# Reading a minibinder's interface with a DUF2958 protein

The starting design is a 64-residue minibinder modelled against a DUF2958 domain-containing protein from Mesorhizobium, with its second and third helices supplying most of the contacts.

Target sequence: MIPIAQMEKLLENGRASAERGRSLDHFPVVRIISLDTGSEWLLSERSPHNDMLAFGAFFPGDGSVPLMGWVSIPGLIYNRSRAGRLLDFDPDYRPSKPIGAIAPEVRFVGEIPSKP

Starting binder: MTIKELFLEVAEEVVKEKGLPEEFKYQLLANFGAALSGSKYKVDKETRKEIREFILDVVKVFKQ

The two are predicted to dock like this:
């Protein structure tokens, strides 16, 4: 479970980006890791337009290029399988640099195209 | 086949069914993460069903 303070910081970052009309190069706020694979997510924003979406970088752990984009927060936190909890929040994460410096080469993944 | 391959196969089916861009399957994969290499998931019919349910739930979040 992501702490409320970090959920609020994610949203603060998302509002700042929305005010500027672009995603800013924020420091990551939340690190989530897979206990099975060593994969990790570094999340930096929550969308003020859909606060169930977070923006960040996904590091697959298999040598593949990291992905950067929007992901479902419920999809990361609440999806349980027959094997139990797959992902864990890292309470000791201390970022040292902006997310763009951590992941300078990424494959950008898009949101679902908006249709009003 | 690997779990990643199974996930992508199901994701391709769903994006086609929902009229979503093909590249959205990679966004779904990023959300799933745990199914990449070394996963404890087995490649079987029950895992395929779980993956489809997961994908549909994620799509719902993006469309709200």
């Amino acid at each position: 479970m992501i702490p409320i303070a970090q959920m609020e910081k994610l949203l603060e970052n998302g509002r700042a980006s929305a005010e500027r009309g672009r995603s800013l190069d924020h420091f990551p706020v939340v690190r989530i890791i897979s206990l099975d694979t060593g994969s990790e997510w570094l999340l930096s924003e929550r969308s003020p337009h859909n606060d169930m979406l977070a923006f960040g970088a996904f590091f697959p752990g298999d040598g593949s290029v990291p992905l950067m984009g929007w992901v479902s927060i419920p999809g990361l936190i609440y999806n349980r399988s027959r094997a139990g909890r797959l992902l864990d929040f890292d309470p000791d994460y201390r970022p040292s640099k902006p997310i763009g410096a951590i992941a300078p080469e990424v494959r950008f993944v898009g949101e679902i195209p908006s249709k009003p | 086949m690997t779990i990643k391959e199974l996930f992508l196969e199901v994701a391709e089916e769903v994006v086609k069914e929902k009229g979503l861009p093909e590249e959205f399957k990679y966004q779904l994969l990023a959300n799933f993460g745990a199914a990449l290499s070394g996963s404890k998931y087995k490649v079987d019919k029950e895992t395929r069903k779980e993956i489809r349910e997961f994908i549909l739930d994620v799509v719902k979040v993006f469309k709200q």

On the binder's helix 2, Ala30 and Asn31 meet target strands at Trp41, Phe58, Val71 and Ser72. On helix 3, Phe62 rests against target Leu53, Trp70 and Val71, while Glu50 pairs with target Arg82.

Every structure here is computed, as is every verdict on whether binding rises, falls or holds; nothing is measured. Each variant alters the binder and is compared with the parent sequence, the best design up to that point.

## 1. G33I and L36V

Problem: What is the expected affinity change for the G33I, L36V variant?

Solution: A large predicted decrease. In the parent, Gly33 grazes target Ser39, Trp41 and Phe58, and loop residue Leu36 lies against target Phe58 and Pro60. The variant cannot be placed reliably. Isoleucine may crowd the surface, or valine may shorten a useful contact.

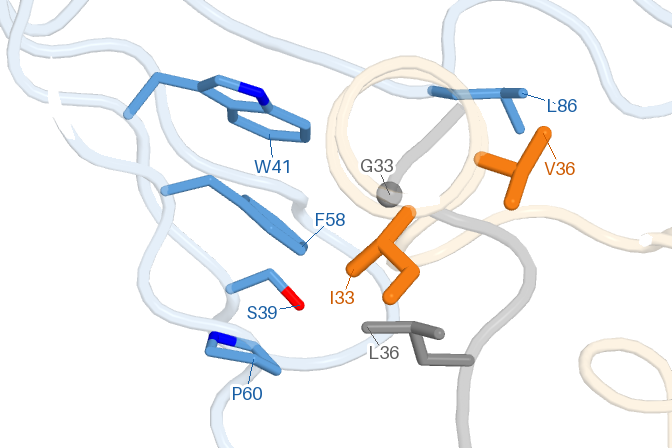
G33I and L36V laid onto the parent's pose near target Trp41, Phe58 and Pro60, with old side chains gray, new ones orange and target residues blue. Here and below, any dashes link polar atoms that lie close in one sampled model; the text counts only contacts that most of the models share.

## 2. A30M

Problem: In which direction does A30M push predicted binding?

Solution: Upward. Ala30 makes a backbone hydrogen bond to target Trp41 and touches target Phe58. Methionine keeps both and, as the pose shifts, reaches target Leu67 through Val71, plus Val109. Its long, flexible side chain probably fills hydrophobic space that alanine leaves empty. A30M joins the parent sequence.

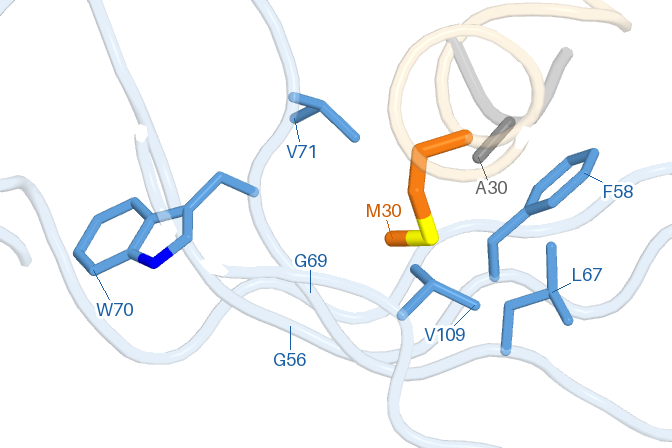
A30M beside target Phe58, Leu67, Trp70 and Val109.

## 3. K4I and E50D

Problem: Is the K4I, E50D pair expected to be affinity-enhancing or affinity-reducing?

Solution: Expected to be reducing. Lys4, on helix 1, forms a salt bridge with target Asp62 and a hydrogen bond with target Ser64; isoleucine can do neither. Aspartate at 50 keeps the charge but loses target Arg82, presumably for lack of reach. Either loss could matter.

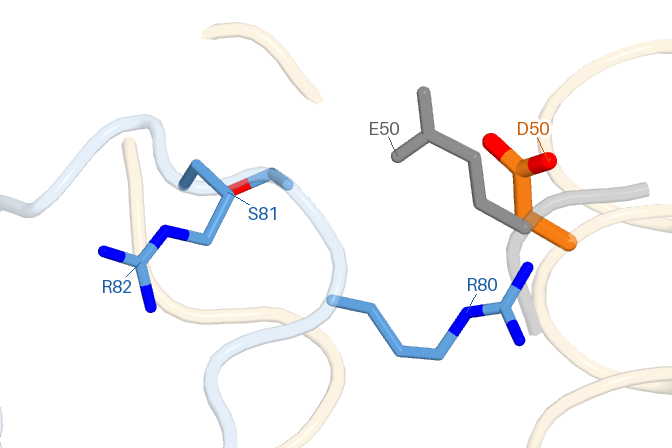
E50D near target Arg80, Ser81 and Arg82.

## 4. L20S and F62S

Problem: If we introduce L20S and F62S, should we expect the binder to improve?

Solution: No, expect a steep decline. Loop residue Leu20 has no lasting target contact in the parent, whereas Phe62 covers target Leu53, Trp70 and Val71. With serines, no dependable pose emerges. Losing the ring is the likelier cause, though Leu20 may support the binder's fold.

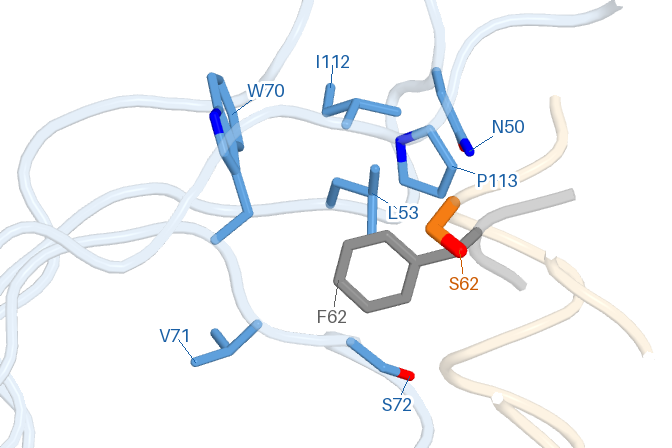
F62S laid onto the parent's pose near target Leu53, Trp70 and Val71.

## 5. G33T

Problem: How does the G33T variant bind compared with the parent sequence?

Solution: About as well, by prediction. Threonine gains a contact with target Leu76, but the binder's Ala34 loses its own to that residue, so the exchange may simply cancel out. Position 33 seems to have room for a modest side chain. Gly33 stays.

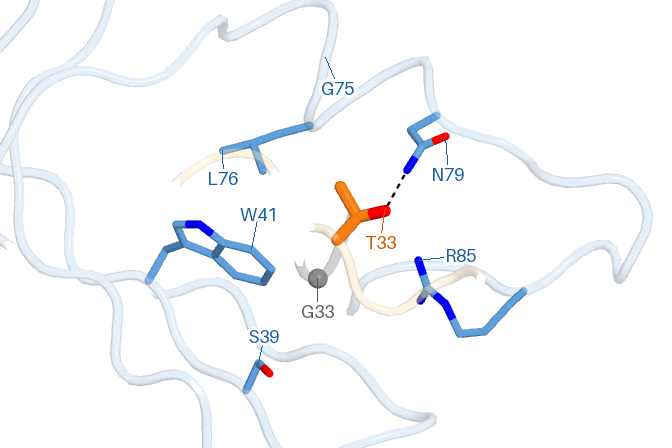
G33T near target Ser39, Trp41 and Leu76.

## 6. L36P and F62Y

Problem: What affinity change is expected from L36P with F62Y?

Solution: A predicted increase. Tyr62 keeps the ring against target Leu53 and Trp70, gives up target Val71, and adds a hydrogen bond to the Trp70 backbone. Position 36 only skims the target, before and after. The new hydrogen bond is a plausible explanation, but proline could also help by stiffening the loop. Both substitutions carry forward.

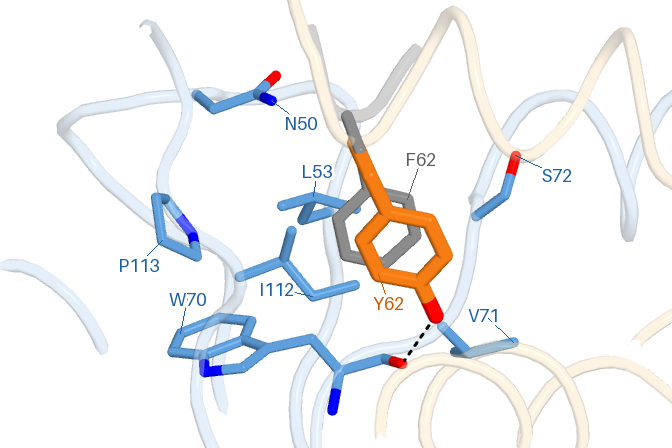
F62Y beside target Leu53, Trp70 and Val71.

## 7. A34G and V61I

Problem: Which way do A34G and V61I move predicted binding?

Solution: Sharply downward. Ala34, on helix 2, nestles against target Trp41 and Leu76; glycine loses both and may loosen the helix. Val61, near the end of helix 3, touches target Met52, Leu53, Ser72 and Pro74, and isoleucine drops Leu53. The pose shifts, and neither substitution can be singled out.

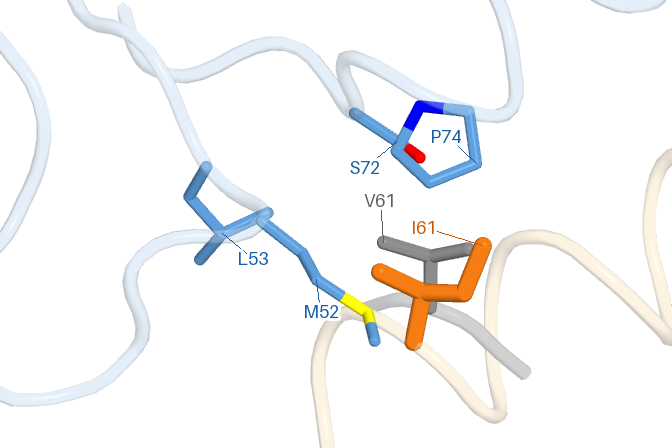
V61I among target Met52, Leu53, Ser72 and Pro74.

## 8. M30L and Y62L

Problem: Are M30L and Y62L together expected to enhance or reduce affinity?

Solution: Expected to reduce it greatly. In a shifted pose, Leu30 misses target Trp70 and Val109, which methionine reaches. Leu62 retains only target Leu53, losing the packing and hydrogen bond at Trp70. Both sites remain hydrophobic, which suggests that shape and reach matter too.

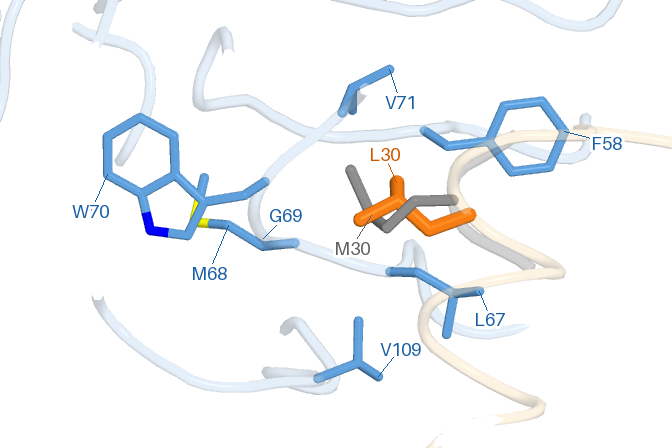
M30L near target Phe58, Trp70 and Val109.

## 9. F24Y and V61E

Problem: Should we expect F24Y and V61E to improve the binder?

Solution: No, expect a large decline. Tyr24, on helix 2, loses phenylalanine's contact with target Ile112. Glu61 gains hydrogen bonds to target Ser72 and the Gly75 backbone but abandons target Met52 and Leu53, and the pose moves. The new bonds may not repay the cost of putting a charge beside nonpolar residues.

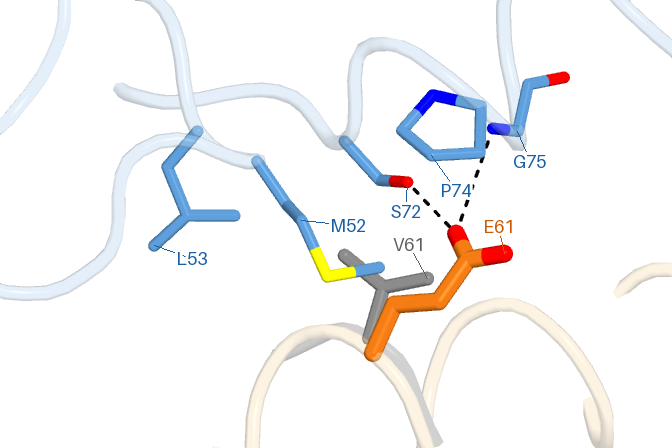
V61E near target Met52, Ser72, Pro74 and Gly75.

## 10. Q64K

Problem: How does the Q64K variant compare with the parent sequence in binding the target?

Solution: It is predicted to bind more weakly. At the binder's C-terminus, glutamine and lysine both lean on target Met52. Lysine adds a positive charge, but the contacts offer no explanation for the decline.

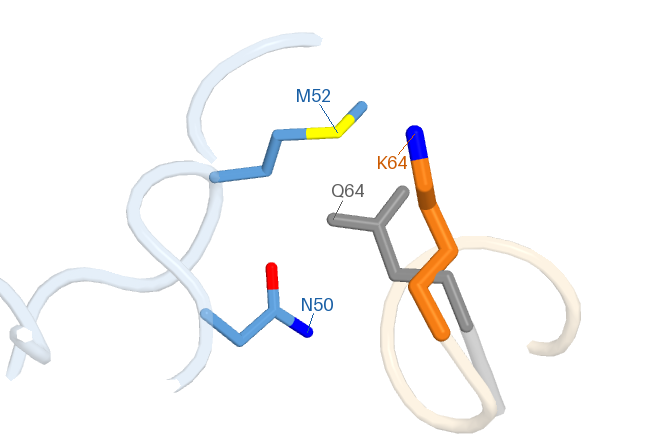
Q64K beside target Asn50 and Met52.

## 11. L29V and M30T

Problem: What is the expected affinity change for the L29V, M30T variant?

Solution: A large predicted decrease. In the parent, Leu29 touches target Leu67 while Met30 stretches across the target's strands. The variant finds no convincing placement. Both replacements are shorter and beta-branched, so they could sacrifice reach and helix stability at once.

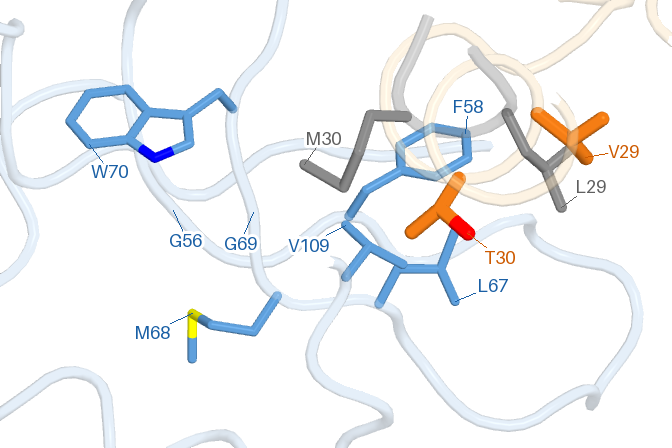
M30T and L29V laid onto the parent's pose near target Phe58, Leu67 and Trp70.

## 12. N31T and A34V

Problem: In which direction do N31T and A34V push predicted binding?

Solution: Downward. Thr31 preserves asparagine's hydrogen bond to the target's Ser72 backbone but no longer touches target Val71. Val34 trades target Trp41 and Leu76 for Thr37. The binder shifts, pulling Met30 off target Trp70 and Val109, perhaps because valine is too bulky for alanine's niche.

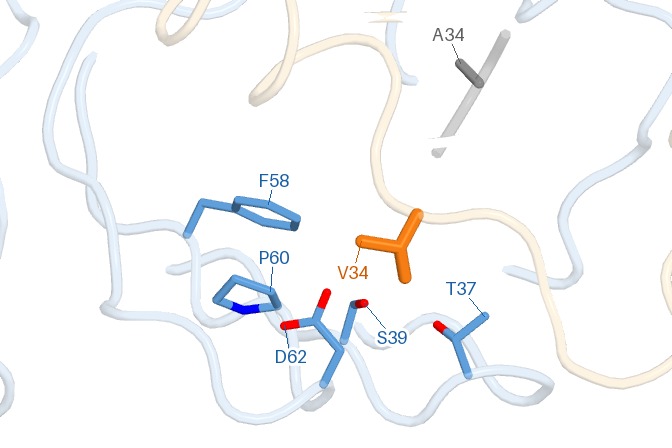
A34V near target Thr37, Ser39 and Phe58, with the old binder laid onto the new pose.

## 13. V61I and Y62K

Problem: Is the V61I, Y62K pair expected to be affinity-enhancing or affinity-reducing?

Solution: Expected to be strongly reducing. The parent's Val61 and Tyr62 together cover a patch including target Met52, Leu53 and Trp70. The variant has no trustworthy pose. Lysine puts a charge where a ring meets hydrophobic residues, a likely mismatch, though Ile61 may contribute.

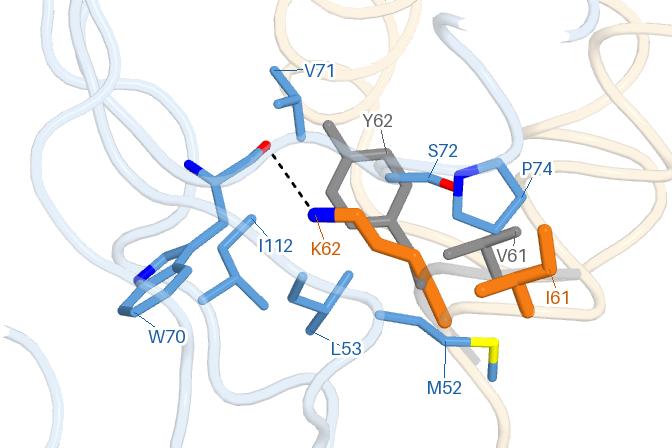
V61I and Y62K near target Met52, Leu53 and Trp70.

## 14. A34I and G38P

Problem: If we introduce A34I and G38P, should we expect improvement?

Solution: No, expect a decline. Ile34 meets target Pro60 instead of Trp41 and Leu76, and in the altered pose Leu29 leaves target Leu67. Loop position 38 has no persistent contact either way. Bulk at 34 may displace the helix, or proline may reshape the loop.

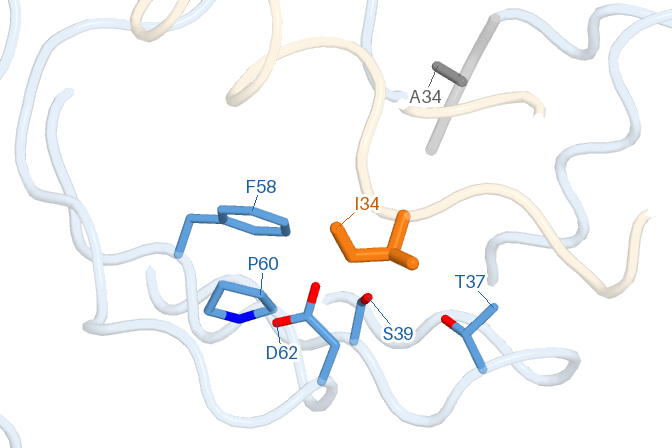
A34I near target Phe58 and Pro60, with the old binder laid onto the new pose.

## 15. Y26L and A34G

Problem: How does the Y26L, A34G variant bind compared with the parent sequence?

Solution: More weakly, by prediction. On helix 2, Leu26 keeps tyrosine's contacts with target Arg107 and Val109. Gly34 again lets go of target Trp41 and Leu76, and the pose shifts. That makes the missing methyl group the stronger suspect, though it is not tested alone.

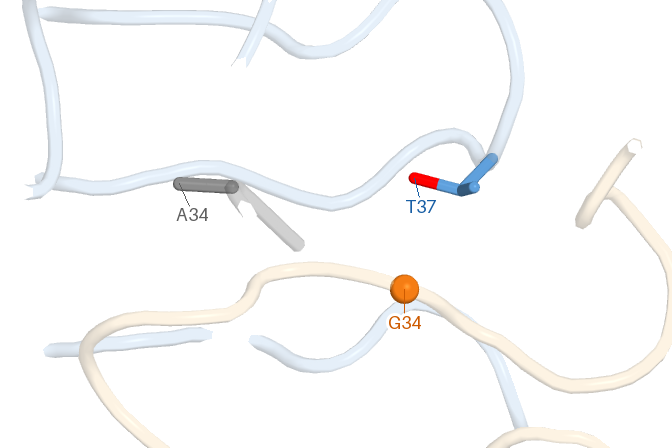
A34G near target Thr37, with the old binder laid onto the new pose.

## 16. Y26F and F32Y

Problem: What affinity change is expected from Y26F with F32Y?

Solution: None to speak of is predicted. Phe26 still lies against target Arg107 and Val109, and Tyr32, also on helix 2, still touches target Phe58. Neither hydroxyl appears important. The parent sequence is retained.

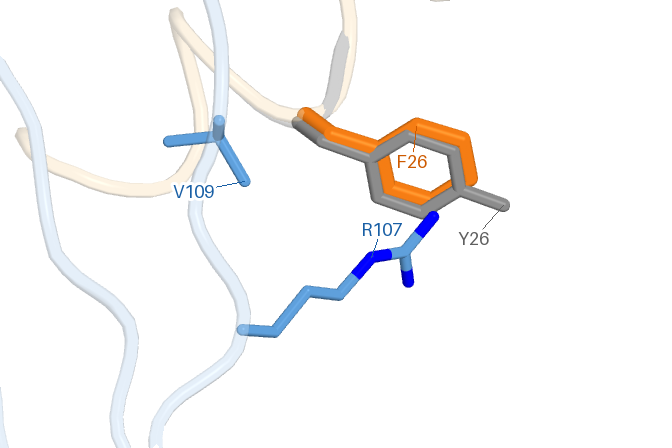
Y26F beside target Arg107 and Val109.

## 17. Y26D and F32L

Problem: Which way do Y26D and F32L move predicted binding?

Solution: Upward. Asp26 keeps the packing against target Arg107 and Val109 and adds a salt bridge to that arginine. Leu32 preserves the contact with target Phe58, and the binder's Gln27 gains a hydrogen bond to the target's Glu111 backbone. Charge pairing is an appealing explanation, but leucine may share the credit. Both enter the parent sequence.

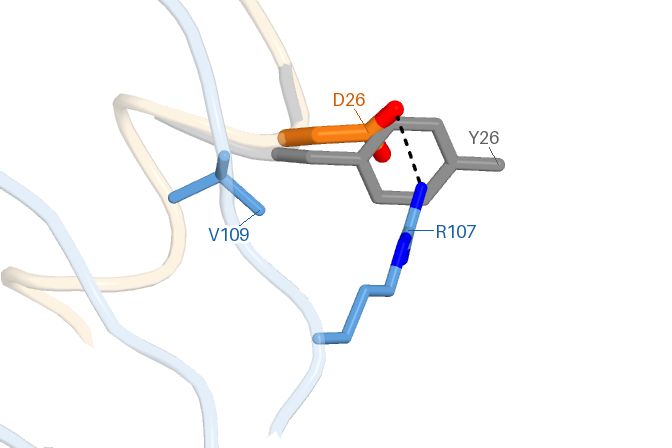
Y26D beside target Arg107 and Val109.

## 18. L29Y and V61I

Problem: Are L29Y and V61I together expected to enhance or reduce affinity?

Solution: Expected to reduce it greatly. Tyr29 touches target Phe58 as well as Leu67, while Ile61 loses target Leu53. Asp26 stops packing against target Arg107, and Gln27 loses its bond to target Glu111. The larger side chains may disturb the fit, though these changes hardly explain so steep a fall.

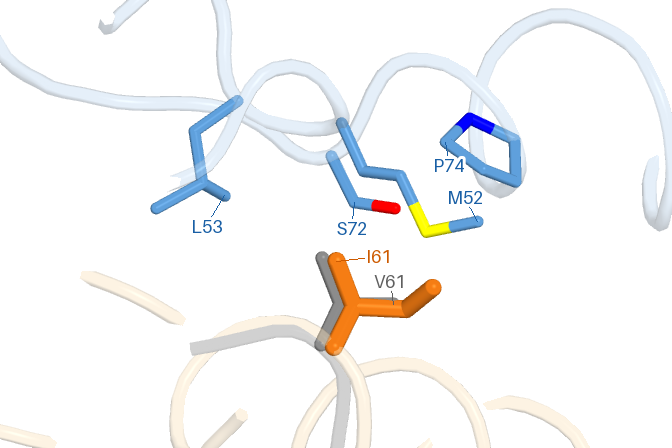
V61I beside target Met52, Leu53, Ser72 and Pro74.

## 19. I3E and V61I

Problem: Should we expect I3E and V61I to improve the binder?

Solution: No, expect a decline. On helix 1, Glu3 forms a salt bridge with target Arg85, where isoleucine has no regular contact. Ile61 keeps all of valine's partners, but Gln27 loses its bond to target Glu111 and Asn31 leaves target Val71. Every variant containing V61I fares worse, hinting that valine fits better, although the substitution never appears alone.

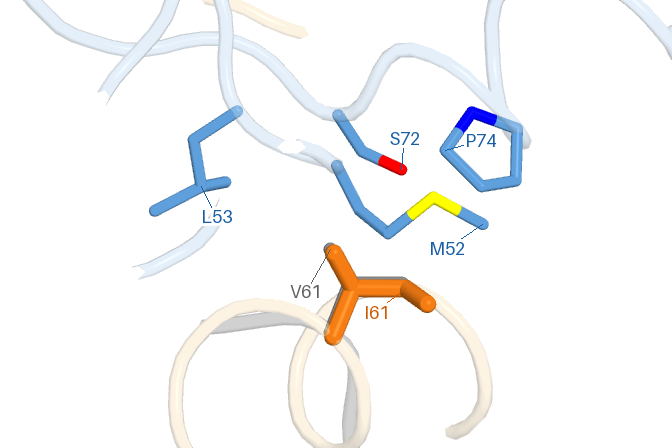
V61I against target Met52, Leu53, Ser72 and Pro74.

## What this target wants from a binder

The best design is variant 17, carrying Y26D, A30M, F32L, L36P and F62Y. It is predicted to bind far better than the starting design, with a confidently modelled interface.

Final binder: MTIKELFLEVAEEVVKEKGLPEEFKDQLLMNLGAAPSGSKYKVDKETRKEIREFILDVVKVYKQ

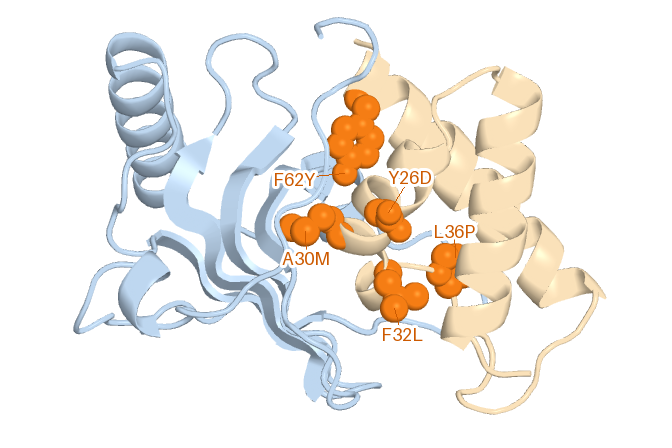
The final complex, with the target pale blue, the binder pale orange and side chains that differ from the start as orange spheres.

The predictions favor two hydrophobic anchors. Binder position 30 suits a long, flexible methionine spanning target Phe58, Leu67 through Val71, and Val109; it is the only gain traced to a single substitution. Position 62 suits an aromatic ring against target Leu53 and Trp70, with tyrosine also offering a hydrogen bond to the backbone.

Around these anchors, the models prefer compact nonpolar side chains on the binder: Ala34 against target Trp41 and Leu76, Val61 against target Met52 and Pro74, and Leu29 against target Leu67. Positions 32 and 33 appear more forgiving. The favored design also matches charges, pairing its Asp26, Glu50 and Lys4 with target Arg107, Arg82 and Asp62, and it keeps glutamine at 64.

The predictions argue against shorter side chains at binder position 30, nonaromatic ones at 62, glycine or added bulk at 34, isoleucine or glutamate at 61, and lysine at 64. Apart from Q64K, these warnings come from paired substitutions, so the part each one plays remains an inference.